Engineer: The target is a YCII-related domain-containing protein from Smittium culicis, possibly one domain of it: MNISSRLVRPAASVFQRAVFAAKPKFVTATRSNFSTSTSLLTSDKFFHVKIKDYTDLNCFERRMKVRDSHLKKLKPLLDNKTVVFGGALVGSGTNDSTTTMIGSVLVFRAETEANVRSILESDLYAKNNVWDMSTLEISEIKPILN

The starting design is a 66-residue minibinder: MSEKDKRLYRKLRALYIADPSLMISFAEEEHAKASGKEKKMIHYLIQQVTMEVMDEPKAGKIPPNQ

This is the structural model for those sequences.
């Protein structure tokens, strides 16, 4: 029968609908057109985040003790594109070969800066005094796409 | 790194393996009397020791000649 082309073709179509249903925050608009794609792109902004670690000698051990749990909680945010990328901020020591971790940089995809701030404040690095939240800098950015 | 820095690394590592609090207490004493460049080296060495010990594989816990 000719229905097979619809049922067979989309390798991920059934999987994608199940995923969309499991994530009900995404609109299943009556139109499958640009509006859905635009909704995913136009309502979201990108925010650059820079946060310094505390400078006491105990800070790095606090960081390492919670690092695995921090990365575990970060993984779903990376998977769903709420976090575009992240990494340790590096400072120079006495020369270029003696660098230290001095903080974090993240890029968020979110609707508002308040959403970003809420996520950061709940992070284990904030809760465990790894991040000195008084140093938090959040700036909206326009990414260059190629 | 100088020989002084290498000796400091080995001392911090030995203290950390025994008890991280011992490493920190010793490092705080050294940091208090250190110059700006020496303070930066202490921060660096603490991070290197911490990362190396926490990432060290269990299989390598007994050195061949030690």
């Amino acid at each position: 029968m000719n229905i097979s082309s619809r049922l067979v073709r989309p390798a991920a179509s059934v999987f994608q609908r199940a995923v969309f249903a499991a994530k009900p925050k995404f609109v299943t608009a009556t139109r499958s057109n640009f509006s859905t794609s635009t909704s995913l792109l136009t309502s979201d902004k990108f925010f650059h985040v820079k946060i310094k670690d505390y400078t006491d000698l105990n800070c790095f051990e606090r960081r390492m003790k919670v690092r695995d749990s921090h990365l575990k909680k970060l993984k779903p945010l990376l998977d769903n594109k709420t976090v575009v990328f992240g990494g340790a901020l590096v400072g120079s020591g006495t020369n270029d070969s003696t660098t230290t971790m001095i903080g974090s940089v993240l890029v968020f995809r979110a609707e508002t800066e308040a959403n970003v701030r809420s996520i950061l404040e709940s992070d284990l690095y904030a809760k465990n005094n790894v991040w000195d939240m008084s140093t938090l800098e959040i700036s909206e950015i326009k990414p260059i796409l190629n | 790194m100088s020989e002084k820095d290498k000796r400091l690394y080995r001392k911090l590592r030995a203290l950390y393996i025994a008890d991280p609090s011992l490493m920190i207490s010793f490092a705080e004493e050294e940091h208090a009397k250190a110059s700006g460049k020496e303070k930066k080296m202490i921060h660096y060495l603490i991070q290197q020791v911490t990362m190396e010990v926490m990432d060290e594989p269990k299989a390598g816990k007994i050195p061949p000649n030690q």

Where does it sit?

Analyst: Its second and third helices lie against target Leu57, Asn58, Phe60 and Met64, and the stretch from Gly93 to Met101. All structures and outcomes here are computed, not measured, so real binding may differ.

Engineer: The first round mutates the binder with Gln47→Trp. This third-helix glutamine rests on target Phe60, Thr100 and Met101, hydrogen-bonding to the Met101 backbone.

Analyst: It ranks far lower, with no reliable placement on the target. Tryptophan probably cannot fit there or reproduce that bond.

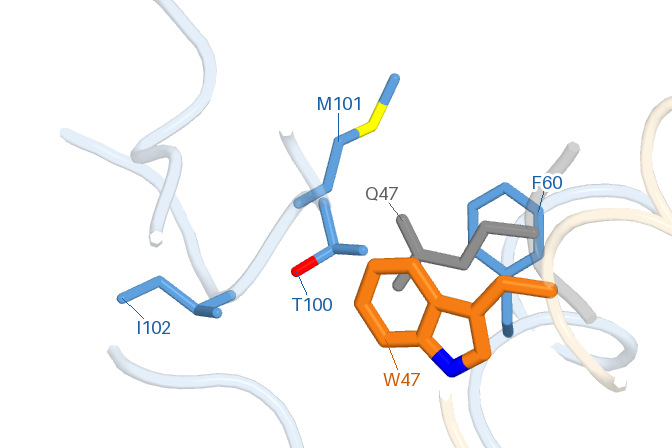
Gln47→Trp near target Phe60, Thr100 and Met101, with the old side chain gray, the new one orange and target residues blue. These views use one predicted model apiece and draw its polar contacts as dashes; the text follows the consensus of the predictions, so the two can differ.

Engineer: What about Ala27→Phe + His43→Lys? Second-helix Ala27 grazes target Leu57, and third-helix His43 leans on it.

Analyst: The calculation strongly disfavors the pair and finds no convincing complex. Phenylalanine may crowd Leu57, but either mutation could be responsible.

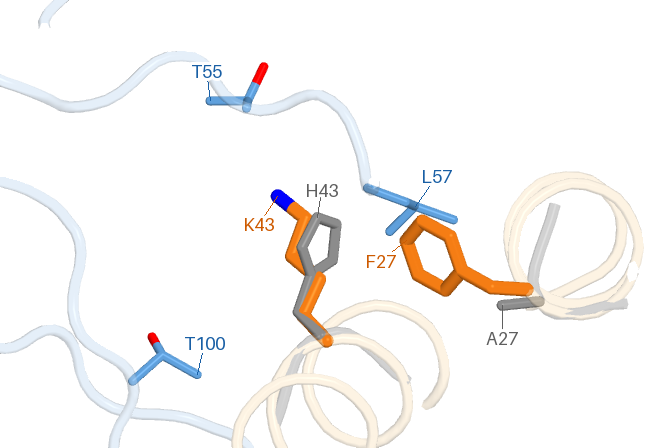
Ala27→Phe + His43→Lys, overlaid on the earlier pose, near target Thr55, Leu57 and Thr100.

Engineer: Next is Ile24→Phe + Glu28→Asn, in the second helix. Ile24 contacts target Leu57 and Asn58, while Glu28 brushes Leu57.

Analyst: This ranks higher and becomes the best design so far. Phe24 also reaches target Glu61, and Asn28 skims Leu57 and Asn58. The binder shifts, its Met41 meeting target Thr94 and its Tyr44 leaving Thr100. The broader ring may help, though the two mutations aren't separated.

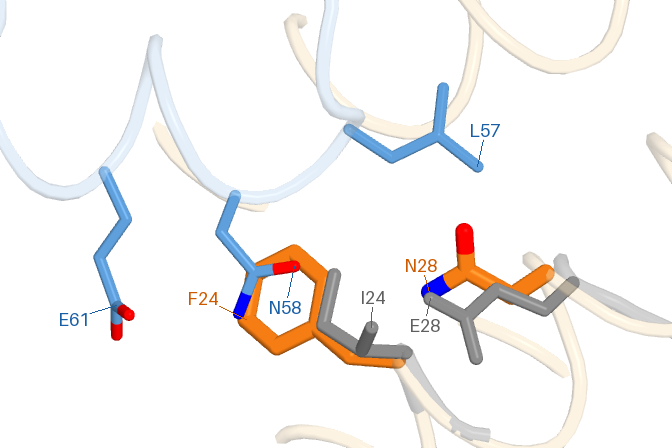
Ile24→Phe + Glu28→Asn near target Leu57, Asn58 and Glu61, with the old binder overlaid on the new pose.

Engineer: And Tyr44→Leu? That third-helix tyrosine sits against target Thr98.

Analyst: Predicted affinity is lower. Leucine touches target Thr98, Thr99 and Thr100, but the binder moves, pulling its Lys37 off Thr94 and Lys40 off Gly93. Tyrosine may keep this end aligned with the loop.

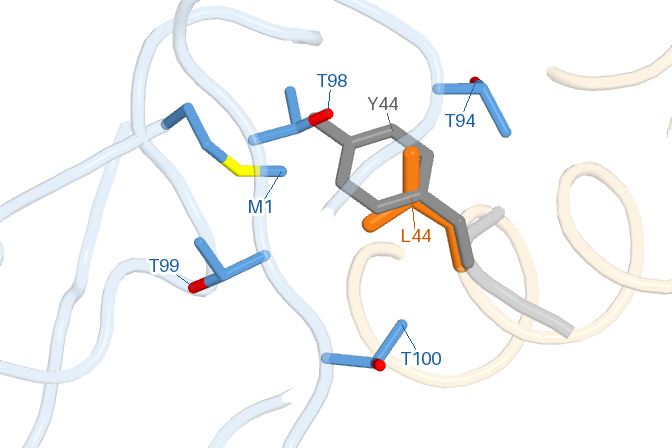
Tyr44→Leu near target Thr98, Thr99 and Thr100, with the old binder overlaid on the new pose.

Engineer: How does Ala27→Ser + Asp55→Glu fare? Ala27 just reaches target Leu57, and third-helix Asp55 just reaches Met64.

Analyst: It is predicted to be tolerated, without gain, and isn't kept. Both contacts stay faint, as suits such modest changes.

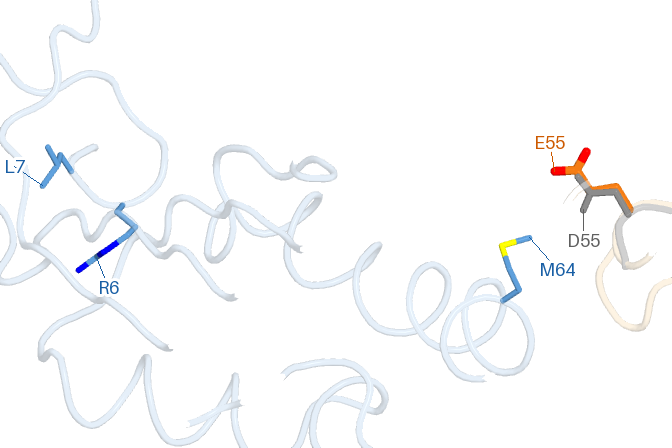
Asp55→Glu near target Arg6, Leu7 and Met64.

Engineer: Then Phe24→Arg, replacing the ring that covers target Leu57, Asn58 and Glu61?

Analyst: That ranks lower. The pose changes, and arginine keeps only Asn58, forming no salt bridge with Glu61. A charged chain is probably a poor cover for the leucine.

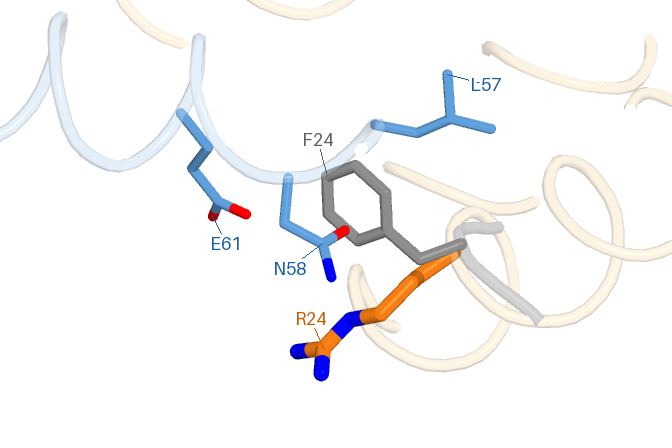
Phe24→Arg near target Leu57, Asn58 and Glu61.

Engineer: Take Tyr44→Lys + Ile46→Glu. Tyr44 lies on target Thr98, and third-helix Ile46 on Leu57.

Analyst: The pair is predicted to be very damaging, leaving no dependable pose. Burying a charge against Leu57 could be costly, as could losing the tyrosine.

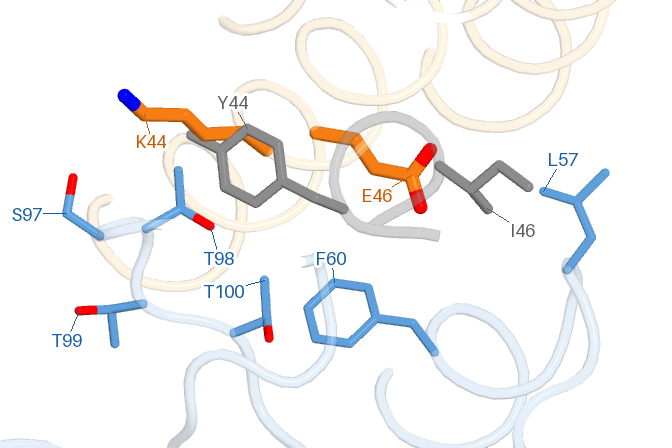
Tyr44→Lys + Ile46→Glu near target Leu57, Phe60 and Thr98.

Engineer: What of Phe24→Met + Asp55→Tyr? Phe24 spans target Leu57, Asn58 and Glu61, while Asp55 brushes Met64.

Analyst: The calculation disfavors it. In a shifted pose, Tyr55 settles on target Met64, while Met24 keeps Leu57 and Asn58 but misses Glu61. That fits a preference for the ring at 24, though Tyr55 may share the blame.

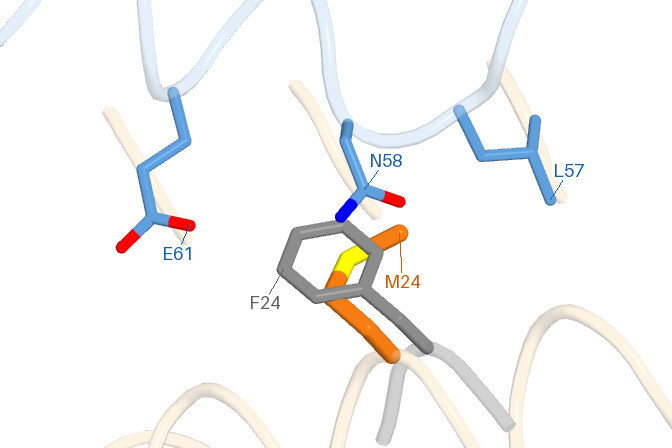
Phe24→Met near target Leu57, Asn58 and Glu61.

Engineer: Suppose the ring on target Thr98 is replaced through Tyr44→Asn.

Analyst: Predicted affinity falls. Asparagine hydrogen-bonds to target Thr100 and the Thr99 backbone, but the binder shifts and its Lys40 leaves Gly93. The new bonds apparently don't make up for the lost ring.

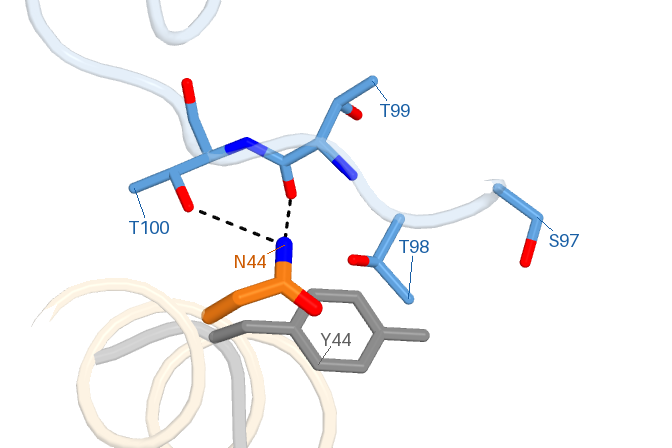
Tyr44→Asn near target Ser97, Thr98, Thr99 and Thr100.

Engineer: And Asp55→Glu alone, where aspartate hardly meets target Met64?

Analyst: The ranking is essentially unchanged, so Asp55 stays. Glutamate now rests against Met64, but that contact seems to add little.

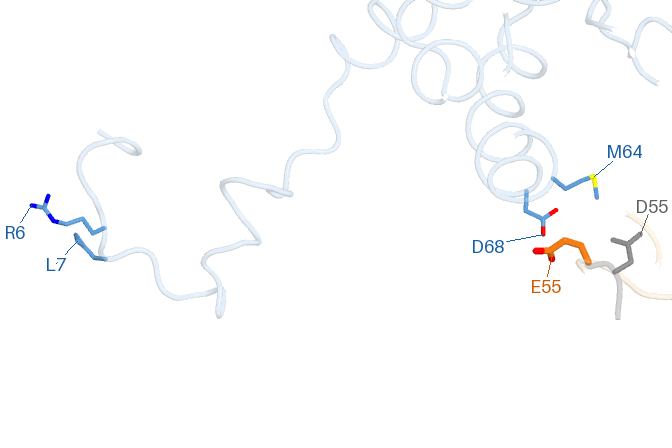
Asp55→Glu near target Met64 and Asp68.

Engineer: Now Glu52→Pro, at a third-helix position with no lasting target contact.

Analyst: It ranks much lower. Proline touches target Met64, but the binder moves and its Thr50 loses Phe60, Glu61 and Met64. Lacking a backbone NH, proline probably distorts the helix.

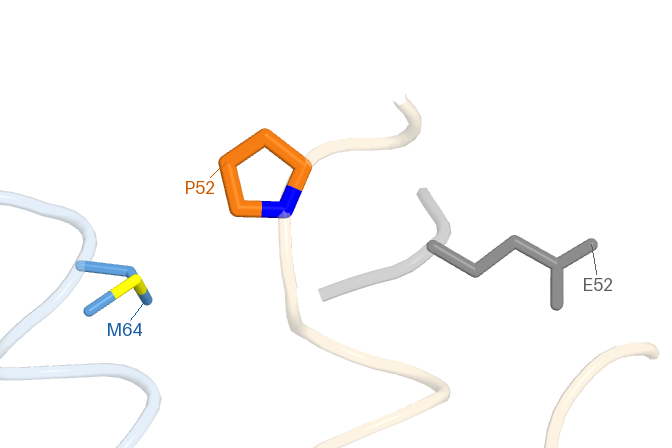
Glu52→Pro near target Met64, with the old binder overlaid on the new pose.

Engineer: What about Lys40→Leu + Glu52→Met? Third-helix Lys40 lies against target Gly93, and Glu52 has no regular partner.

Analyst: Predicted affinity is about level, and neither is kept. With the pose shifted, Leu40 skims target Ser92, Gly93 and Thr94, while Met52 stays clear. Neither original side chain appears essential.

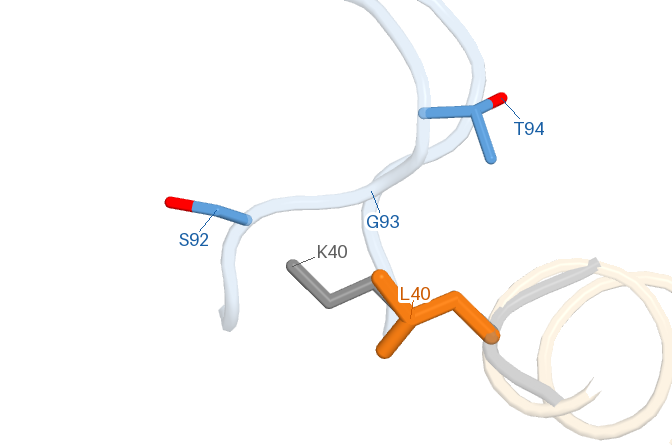
Lys40→Leu near target Ser92, Gly93 and Thr94.

Engineer: Consider Ala27→Lys + Tyr44→Ala. Ala27 grazes target Leu57, and Tyr44 covers Thr98.

Analyst: This is heavily disfavored, and no clear binding pose emerges. Crowding at 27, a gap at 44, or both could explain it.

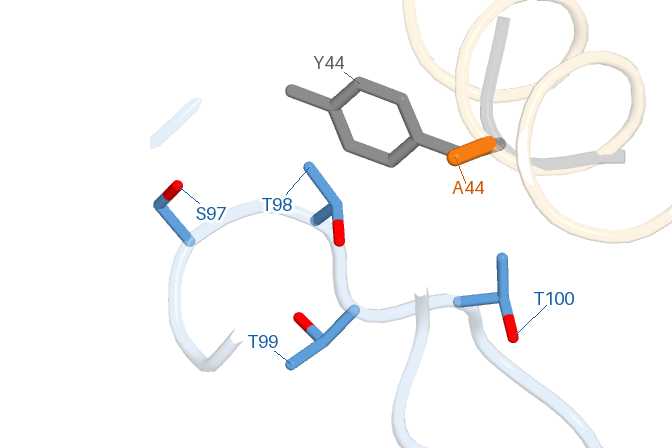
Tyr44→Ala, overlaid on the earlier pose, near target Ser97, Thr98 and Thr100.

Engineer: How does Tyr44→Met do at that contact with target Thr98?

Analyst: It ranks lower. Methionine reaches target Thr98 and Thr100, but the binder shifts, its Lys37 and Met41 losing Thr94 and its Lys40 losing Gly93. Like leucine and asparagine, it seems unable to hold this end in position.

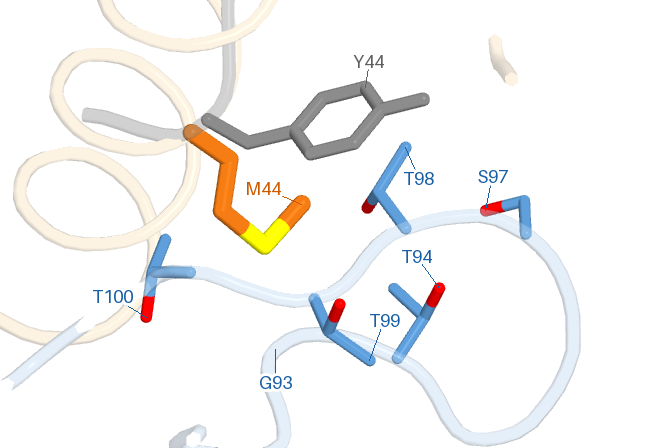
Tyr44→Met near target Gly93, Thr94, Thr98 and Thr100.

Engineer: Next comes Ala27→Val + Lys61→Arg. Ala27 lightly touches target Leu57, while the binder's Lys61, in a loop, makes no stable contact.

Analyst: Severe damage is predicted, with no trustworthy placement. Branched valine may be too bulky, since only serine has been tolerated at 27, but each larger residue there comes with a second mutation.

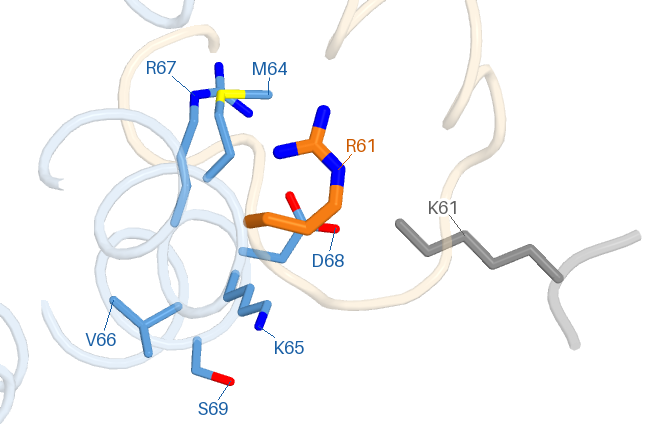
Lys61→Arg, overlaid on the earlier pose, near target Met64, Lys65 and Asp68.

Engineer: And Thr50→Ile? This third-helix threonine sits against target Phe60, Glu61 and Met64.

Analyst: The calculation favors it, making it the best design so far. The pose adjusts, but isoleucine keeps the same partners. Trading a hydroxyl for hydrocarbon probably suits the nonpolar Phe60 and Met64.

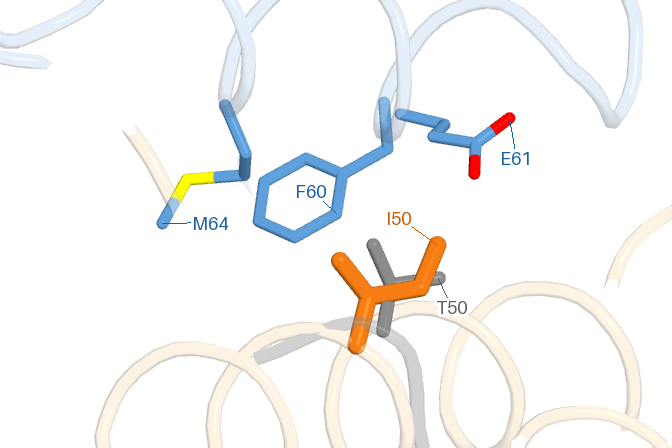
Thr50→Ile near target Phe60, Glu61 and Met64.

Engineer: What happens with Tyr16→Phe + Pro20→Asn? First-helix Tyr16 rests on and hydrogen-bonds to target Glu61, which second-helix Pro20 grazes.

Analyst: Predicted affinity drops. Phe16 scarcely reaches Glu61, and Asn20 takes over the bond and contact. As the binder shifts, its Asp55 meets target Met64 and forms a salt bridge with Arg67. Those gains may not offset losing the hydroxyl or the proline's rigidity.

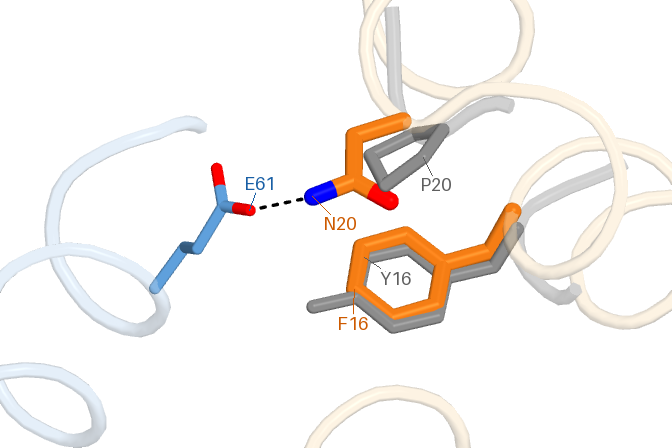
Tyr16→Phe + Pro20→Asn near target Glu61.

Engineer: Then Met54→Tyr + Pro64→Lys? Third-helix Met54 leans on target Met64, which the binder's loop residue Pro64 brushes.

Analyst: It ranks about equally and isn't carried forward. In a shifted pose, Tyr54 touches target Met64 and Lys65, binder Lys64 has no steady partner, and Asp55 pairs with target Arg67. The contacts don't explain why nothing is gained.

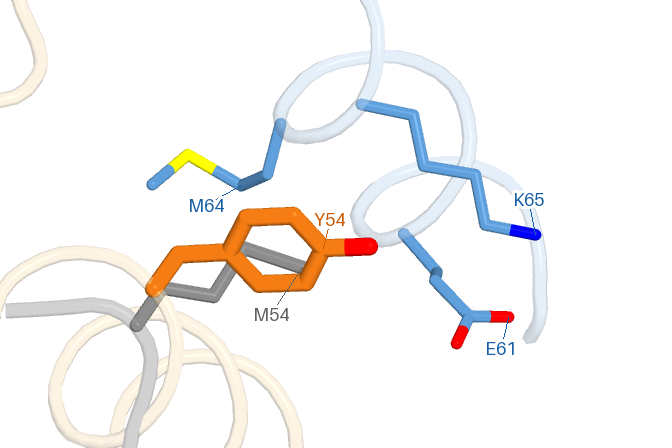
Met54→Tyr near target Glu61, Met64 and Lys65.

Engineer: What about His43→Arg + Pro57→Lys, in the third helix? His43 contacts target Leu57, while the binder's Pro57 has no consistent contact.

Analyst: The pair is predicted to be advantageous and is kept. Arg43 retains target Leu57, adds Thr100 and hydrogen-bonds to the Thr55 backbone. Lys57 stays off the target, and the pose shifts, bringing binder Met51 onto Met64. Arginine's reach may help, but so might removing a helical proline.

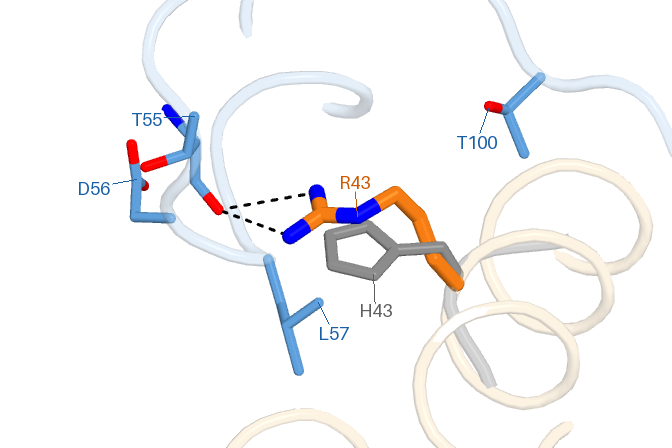
His43→Arg near target Thr55, Leu57 and Thr100, with the old binder overlaid on the new pose.

Engineer: Which design is best overall?

Analyst: That one, carrying Ile24→Phe + Glu28→Asn + His43→Arg + Thr50→Ile + Pro57→Lys. It ranks far higher than the start, with a confidently predicted interface. Its sequence is: MSEKDKRLYRKLRALYIADPSLMFSFANEEHAKASGKEKKMIRYLIQQVIMEVMDEKKAGKIPPNQ

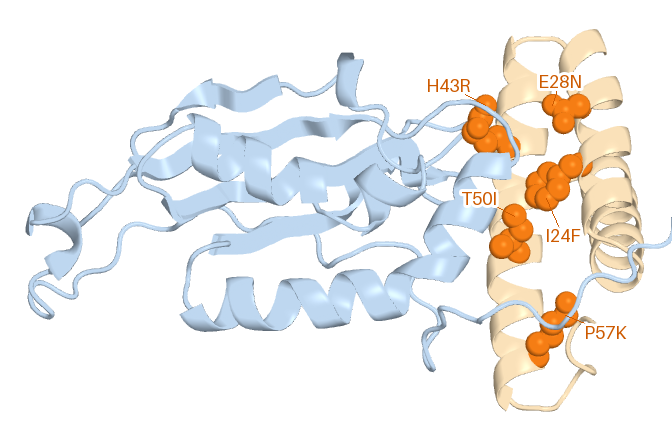
The final complex, target pale blue and binder pale orange, with side chains that differ from the start as orange spheres.

Engineer: So what does this target want from a binder?

Analyst: The predictions favor nonpolar cover on its helical patch: binder Phe24 and Ile46 on target Leu57, Ile50 and Met51 on Phe60 and Met64, and Met54 on Met64. Around that, they favor Gln47 bonding to the target's Met101 backbone and Tyr44 lying on Ser97 and Thr98. Tyr16 bonding to target Glu61 and Arg43 to the Thr55 backbone also look useful, though neither is changed alone.

They argue against tryptophan at binder position 47, arginine at 24, proline at 52 and smaller substitutes for Tyr44. Less certainly, position 27 should stay small and 46 uncharged. Positions 40, 54 and 55 appear more forgiving, and extra contacts alone don't ensure higher predicted affinity.